# Mutational analysis of a helical minibinder against a SiaC family phosphoprotein domain

A phenylalanine exposed on a target helix was the most distinctive feature of this site: a flat, greasy ring with lysines on one side and aspartates on the other. The target was a SiaC family regulatory phosphoprotein domain-containing protein from Bacteroidota, and the binder was a 70-residue helical minibinder. Nothing described here was made or tested in a laboratory; the structures and the binding effects alike are computed predictions.

Target sequence: MNSIFLKGTSQYPDITLDKATGRFEFSGNSIPEDAKEFFSPLFEWLDEYIANPNQETVVYFKMSYYNTPSSKMFFHIFKKLELLKQKGNVVRVKWTYTEEDMDMRDAGHDFAENTTVPVELIVIPEED

Starting binder sequence: RSEARRFIGVMARRLARETGRSLRAVRRFAEQAAERFAERHGDGDDDDFDYLDDMFDEVADEVDREFLDR

Folding the sequences together gives this model.
């Protein structure tokens, strides 16, 4: 299946969905004008992936910022990962936050508490 | 129901930040809004993306209206 590589902007995240290398990553900023429209191709990709997945799937969230519509889209991504886990595959999420971003840390805890997929929170140093 | 609670659990913090209200208040209103949505449209399947998406759009709209009261 084809890979997704989207270069981010100030409003749209960097996205890598690559089965062959096992890279699944969301990073940067997410304040899309139409979140459902932007994320729909990613959901279709994930549905195809779940039909014939790798034995292990590790998804990275390295977000700097995201809005409420994006949190809805992330919830749906987590639901798809839960389905993958229910099918018997090894699935994990790694959620990064910068050292001083307590809001992003707390957001990661919120997802961890509301999914059956193991979520590891990872602190990284603030560059600015 | 349990999906609604889980979604509110991940959405409410962003919504509270955007509206300037407490997380507890936003969660309470969001839960009430989800119940009203279910009464109007019936409970959906937990795997029904469109139902959950529509419900949570309505929930977010109701929270915005409540906390931006004029």
């Amino acid at each position: 299946m084809n890979s997704i590589f989207l270069k981010g902007t100030s409003q749209y995240p960097d996205i890598t969905l690559d089965k062959a290398t096992g890279r699944f990553e969301f990073s940067g900023n997410s304040i899309p004008e139409d979140a459902k429209e932007f994320f729909s191709p990613l959901f279709e990709w994930l549905d195809e992936y779940i039909a014939n997945p790798n034995q292990e799937t590790v998804v990275y969230f390295k977000m700097s910022y995201y809005n409420t519509p994006s949190s809805k889209m992330f919830f749906h991504i987590f639901k798809k990962l839960e389905l993958l886990k229910q099918k018997g595959n090894v699935v994990r999420v790694k959620w990064t936050y910068t050292e001083e971003d307590m809001d992003m840390r707390d957001a990661g805890h919120d997802f961890a508490e509301n999914t059956t997929v193991p979520v590891e929170l990872i602190v990284i140093p603030e560059e600015d | 129901r349990s999906e609604a609670r889980r979604f509110i659990g991940v959405m409410a913090r962003r919504l509270a930040r955007e509206t300037g209200r407490s997380l507890r208040a936003v969660r309470r209103f969001a839960e009430q809004a989800a119940e009203r949505f279910a009464e109007r449209h019936g409970d959906g399947d937990d795997d029904d993306f469109d139902y959950l998406d529509d419900m949570f759009d309505e929930v977010a709209d109701e929270v915005d209206r409540e906390f931006l009261d004029r």

The phenylalanine was target F75. In the starting model, binder helix 1 covered it with R6, F7 and V10. Further along that helix, R13, R14 and R17 faced the target acids D103, D106 and D110, while E18 met T68. Binder helix 3 lay over target K72, H76 and K79, using F49, L52, D53, F56 and D57. Each mutant below was compared with the reference, the best design up to that point.

## 1. R6→K/G9→V

The mutant R6→K/G9→V was predicted to bind about as well as the reference, which was kept. R6, on helix 1, had packed on target F75 and N114, formed a salt bridge with E82 and hydrogen-bonded to the backbone of N114. K6 kept only the packing. V9 packed on target D110, which G9 had merely grazed, while V10 lost its contact with N114. The added side chain at position 9 may have offset the lost polar contacts.

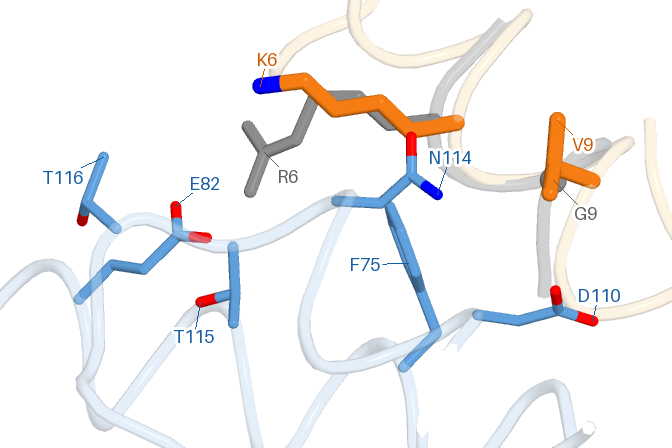
Close-up of R6→K/G9→V near target F75, E82, D110 and N114, with the old side chains in gray, the new ones in orange and the target's residues in blue. Dashes in these pictures mark polar contacts in a single prediction; a bond that most other predictions lack is treated as absent in the text.

## 2. R17→Y/D53→P

The mutant R17→Y/D53→P was predicted to impair binding severely, and the reference stood. R17, on helix 1, had packed on target Y65 and paired with D103; D53, on helix 3, had formed salt bridges with target K36 and K72. The mutant's placement on the target could not be modelled with confidence, so its new contacts cannot be read. Proline fits poorly inside a helix, which probably contributed, but the two mutations were not separated.

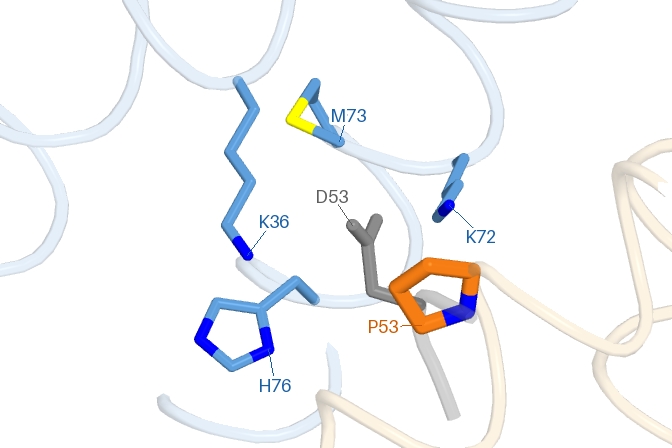
Close-up of D53→P near target K36, K72, M73 and H76.

## 3. R13→L/E18→D

For R13→L/E18→D, computed binding went down sharply, and the reference was retained. R13 had formed salt bridges with target D106 and D110. L13 instead packed on D103 and A107. At the far end of helix 1, E18 had hydrogen-bonded to T68 and to its backbone, whereas D18 made no lasting contact. Losing a positive charge among target acids probably hurt, although the second mutation clouds the assignment.

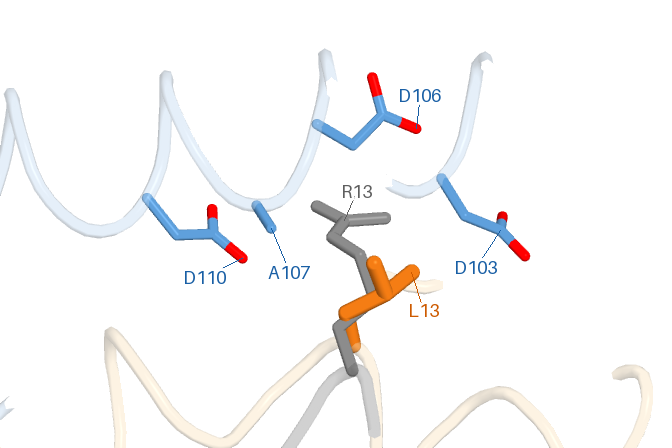
Close-up of R13→L near target D103, D106, A107 and D110.

## 4. V10→A

The mutant V10→A was predicted to impair binding by a large margin, leaving the reference unchanged. V10, in the middle of helix 1, had packed on target F75, F111 and N114. A10 touched only D110. Nearby, binder F7 shifted from K72 towards F111, and F56 reached F75. Those shifts did not rescue the mutant; the likely reason is that alanine was too small to fill the greasy space between the two target phenylalanines.

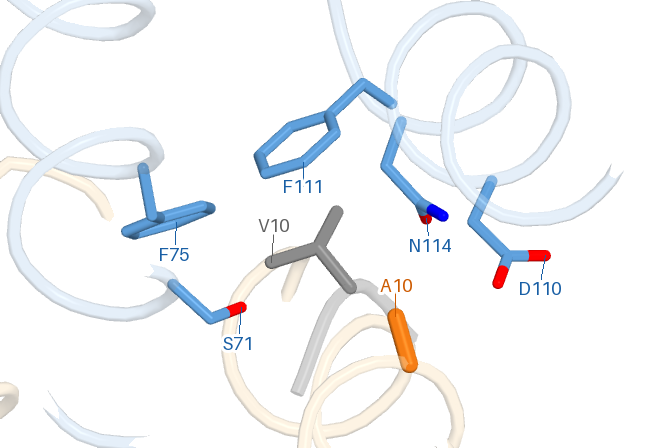
Close-up of V10→A near target F75, D110, F111 and N114.

## 5. E18→D/F49→D

The mutant E18→D/F49→D was predicted to improve binding and became the new reference. D18 kept a hydrogen bond to target T68 but lost the one to its backbone. On helix 3, F49 had packed on target F43 and H76; D49 stayed on H76 and added a salt bridge with K79. Binder M11 also gained contacts with S71 and K72, while D53 lost its salt bridge with K72. An acid beside a target lysine is a plausible source of the gain, but the pair was tested together.

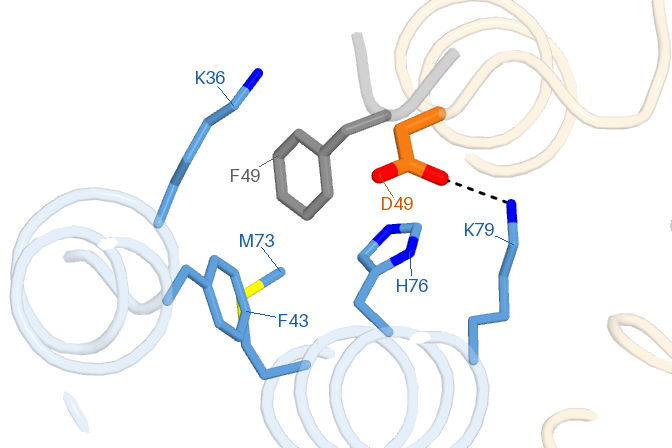
Close-up of F49→D near target F43, H76 and K79.

## 6. R1→K/E3→A

With R1→K/E3→A, computed binding went up again, and this mutant became the reference. R1, in the loop before helix 1, had made no lasting contact; K1 hydrogen-bonded to target N114. E3 had sat close to target E82, a like charge, and A3 only grazed F75. The backbone of binder D46 also gained a hydrogen bond to K79. Relief of repulsion at E82 may have helped, though the share of each mutation is unknown.

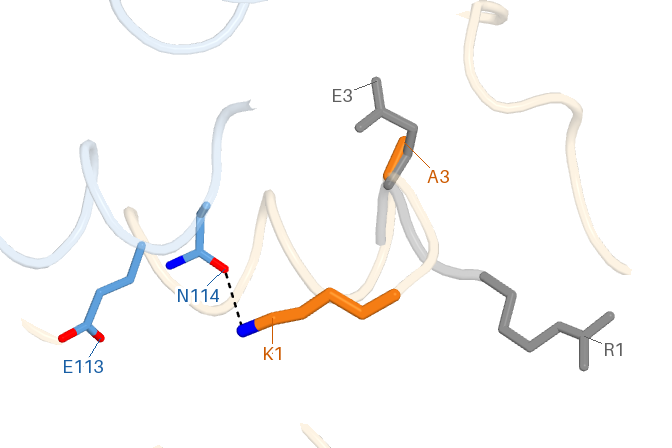
Close-up of R1→K/E3→A near target E113 and N114, with the old binder laid onto the new pose.

## 7. F7→I/D53→Q

The mutant F7→I/D53→Q was predicted to bind far less well, so the reference stayed. F7 had packed on target K72 and F75; I7 held only F75. D53 had packed on K72 and hydrogen-bonded to H76, but Q53 scarcely met K72. Elsewhere, D49 came away from H76 and F56 from T68. Neutral glutamine offers no charge to the target lysine, a possible part of the loss, but the two mutations cannot be told apart.

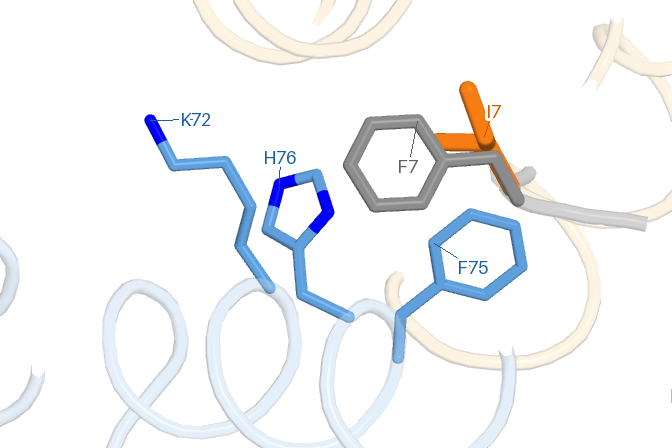
Close-up of F7→I near target K72, F75 and H76.

## 8. D49→Y

The single mutant D49→Y was predicted to impair binding, and the reference was kept. D49 had packed on target H76 and formed a salt bridge with K79. Y49 packed more widely, on K36, M73 and H76, but gave up that salt bridge. Binder D50 gained one with K36. Because the broader aromatic packing did not pay off, the negative charge facing K79 was probably worth more here.

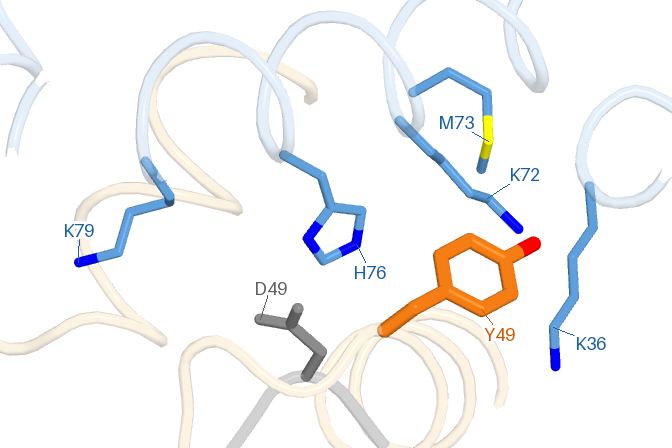
Close-up of D49→Y near target K36, M73, H76 and K79.

## 9. R27→E/D49→R

Computed binding for R27→E/D49→R went down by a wide margin, and the reference remained in place. R27, on helix 2, had only grazed target D110, and E27 made no lasting contact. R49 packed on F43 and H76, but it lost the salt bridge with K79 and lay close to K80. Binder R6 also came near K79. Placing a positive charge among target lysines probably caused repulsion, although the charge reversal at position 27 was not tested alone.

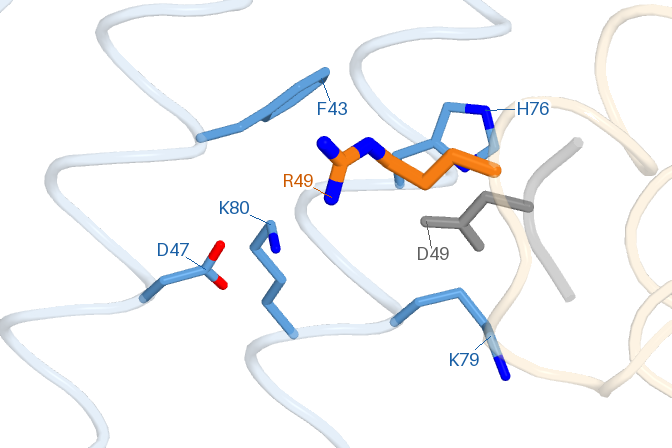
Close-up of D49→R near target F43, H76, K79 and K80.

## 10. V10→I

The mutant V10→I was predicted to impair binding, though less drastically than V10→A had, and the reference was unchanged. I10 packed on the same target residues as V10: F75, F111 and N114. The only listed change was elsewhere, where binder R17 lost its hydrogen bond to Y65. These contacts do not explain the drop convincingly.

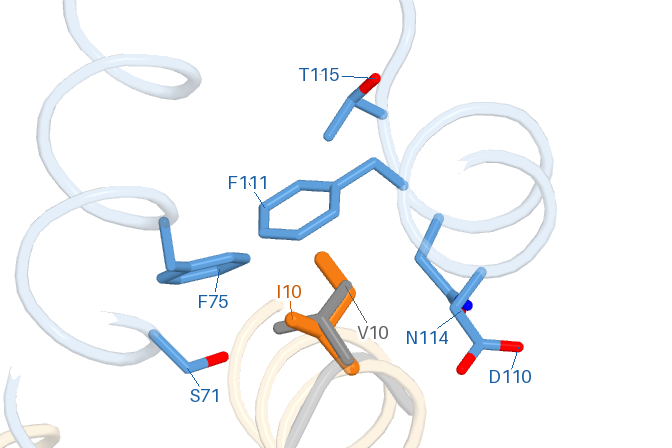
Close-up of V10→I near target F75, F111 and N114.

## 11. R14→K/L52→I

The mutant R14→K/L52→I was predicted to impair binding strongly, and the reference held. R14 had hydrogen-bonded to target Y66 and to its backbone, packed on Y66 and T68, and formed a salt bridge with D103. K14 kept the packing and the bond to the backbone, but lost the other hydrogen bond and the salt bridge. On helix 3, I52 extended the packing of L52 on K79 to F75 and H76. The lost pairing with D103 is a plausible cause, not an isolated one.

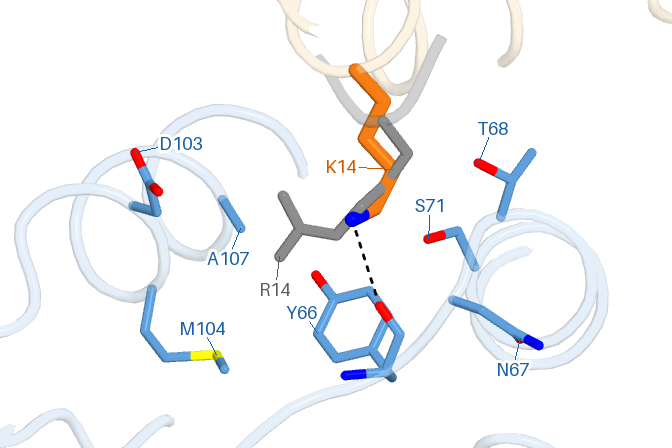
Close-up of R14→K near target Y66, T68, S71 and D103.

## 12. F7→L

The single mutant F7→L was predicted to improve binding and was carried forward as the reference. L7 packed on the same target residues as F7, K72 and F75. Around it, binder R14 gained packing on N67 and F56 on P69, while M11 let go of T68, S71 and K72. The benefit can be assigned to this mutation, but the mixed contact changes do not show how it arose.

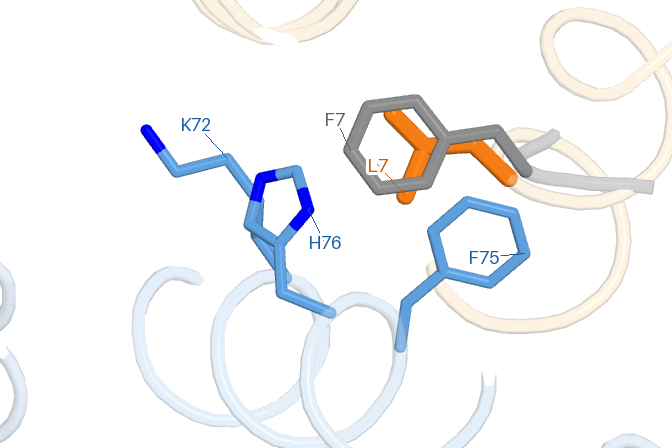
Close-up of F7→L near target K72, F75 and H76.

## 13. R17→V/D53→S

The mutant R17→V/D53→S was predicted to bind less well, and the reference was kept. R17 had packed on target Y65, hydrogen-bonded to it and to the backbone of Y66, and paired with D103; V17 scarcely met Y65 or D103. D53 had packed on K72, formed a salt bridge with it and hydrogen-bonded to H76, whereas S53 retained only a hydrogen bond to K72. Both replacements removed a charge that had an opposite partner, a likely reason for the joint loss.

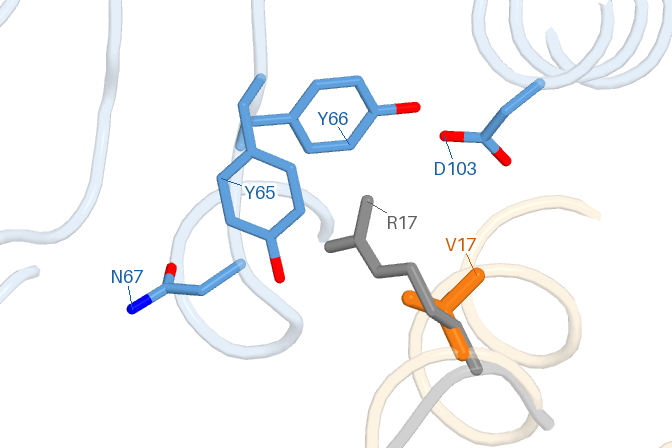
Close-up of R17→V near target Y65, Y66 and D103.

## 14. L7→M/L52→I

For L7→M/L52→I, computed binding went down, so the reference was not replaced. M7 kept F75 but lost K72. I52 packed on target F75 and H76 rather than on K79. Binder D57 gained a salt bridge with K72, while R6 lost its hydrogen bond to the backbone of N114. With gains and losses mixed, the contacts do not show which mutation did the damage.

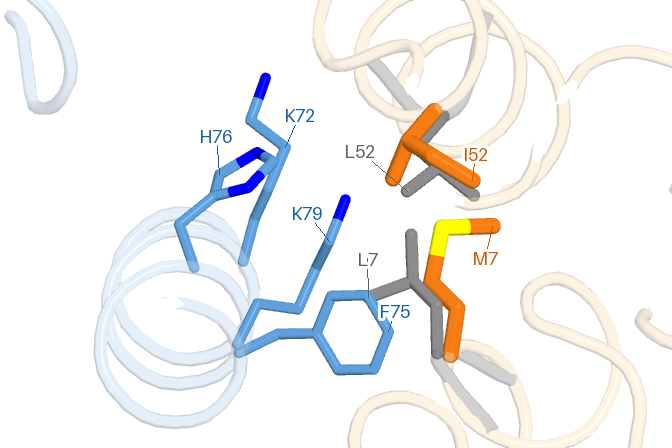
Close-up of L7→M/L52→I near target K72, F75, H76 and K79.

## 15. G9→V/V10→I

The mutant G9→V/V10→I left computed binding essentially level, and the reference was retained. V9 packed on target D110 and N114. I10 kept F111 but exchanged F75 and N114 for S71 and D110. Binder L7 lost K72, and R14 lost its hydrogen bond to Y66. The new packing from V9 may have balanced these losses, but G9→V was not tested alone.

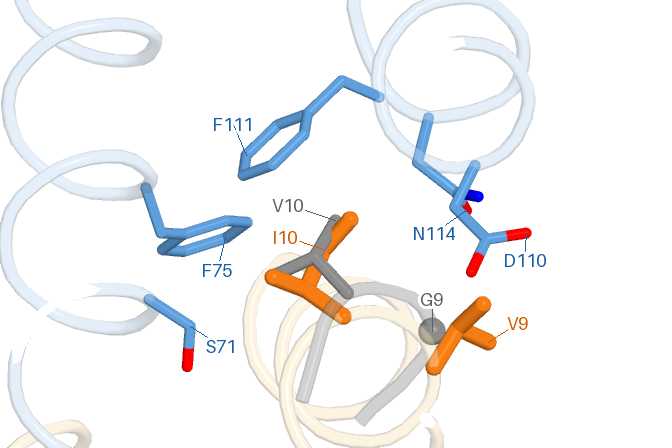
Close-up of G9→V/V10→I near target S71, F75, D110, F111 and N114.

## 16. R6→K/V10→I

The mutant R6→K/V10→I was predicted to impair binding, and the reference stood. K6 still packed on target F75 and N114, but without the salt bridge to E82 or the hydrogen bond to the backbone of N114. I10 matched V10's contacts. Binder L7 lost K72, and the backbone of D46 lost K79, while D57 gained a salt bridge with K72. Since V10→I had already lowered computed binding alone, the loss cannot be charged to R6→K.

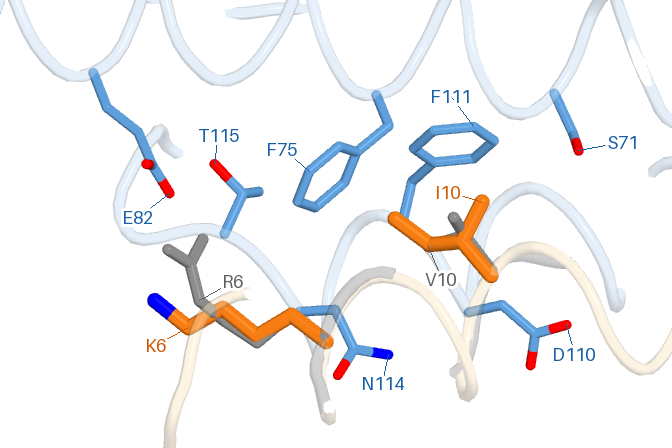
Close-up of R6→K/V10→I near target F75, E82, F111 and N114.

## 17. L7→A/L52→R

The mutant L7→A/L52→R was predicted to impair binding greatly, and the reference was kept. A7 touched only F75, losing K72. R52 replaced packing on target K79 with a hydrogen bond to H76. Binder R6 came close to K79, D49 left H76, and the backbone of D46 lost K79. Less greasy surface at position 7 and another positive charge near target lysines both fit the result, but they were not separated.

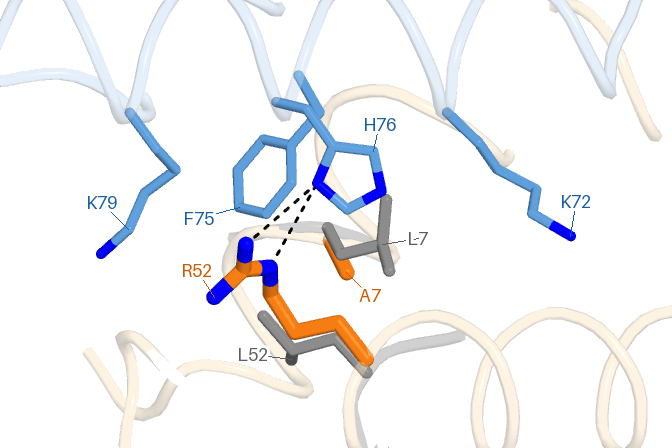
Close-up of L7→A/L52→R near target K72, F75, H76 and K79.

## Final design

The best design overall was the reference set by F7→L. It combined R1→K, E3→A, F7→L, E18→D and F49→D, and its computed binding was far above that of the starting design. Its interface was modelled with confidence.

Final binder sequence: KSAARRLIGVMARRLARDTGRSLRAVRRFAEQAAERFAERHGDGDDDDDDYLDDMFDEVADEVDREFLDR

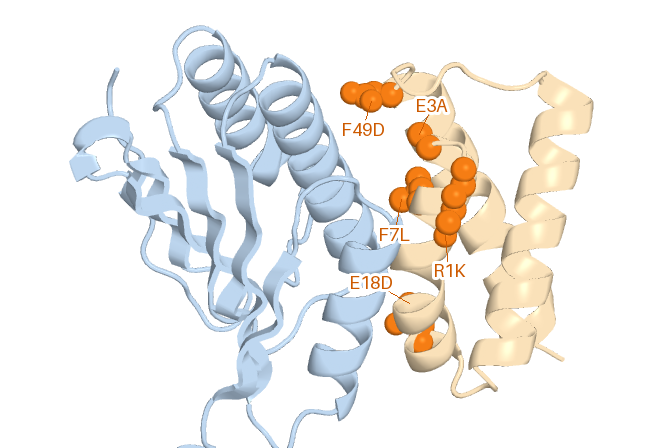
The whole final complex, with the target in pale blue, the binder in pale orange and the side chains that differ from the start shown as orange spheres.

## What this target wants from a binder

The predictions favored a greasy centre flanked by charges opposite to the target's own. Against F75 and F111, position 10 wanted valine: alanine was much worse, and isoleucine alone was worse. Position 7 favored leucine over phenylalanine; isoleucine, methionine and alanine appeared only in weaker pairs.

Facing D103, D106 and D110, arginines at 13, 14 and 17 made the salt bridges. Every mutant that replaced one scored lower, including the one with lysine at 14, but always alongside a second mutation. Facing the lysines, position 49 favored aspartate: tyrosine alone was worse, and arginine was much worse in a pair. Aspartate at 53 met K72 and H76, and its replacements with proline, glutamine and serine all came in losing pairs.

The rest is less certain. Leucine at 52 was never beaten, but never tested alone. Lysine at 6 and valine at 9 had no clear effect of their own. Aspartate at 18 and the changes at 1 and 3 came with gains in pairs. The predictions advise against positive charge near K79 and K80, loss of positive charge near the aspartates, undersized residues over F75, and proline within helix 3.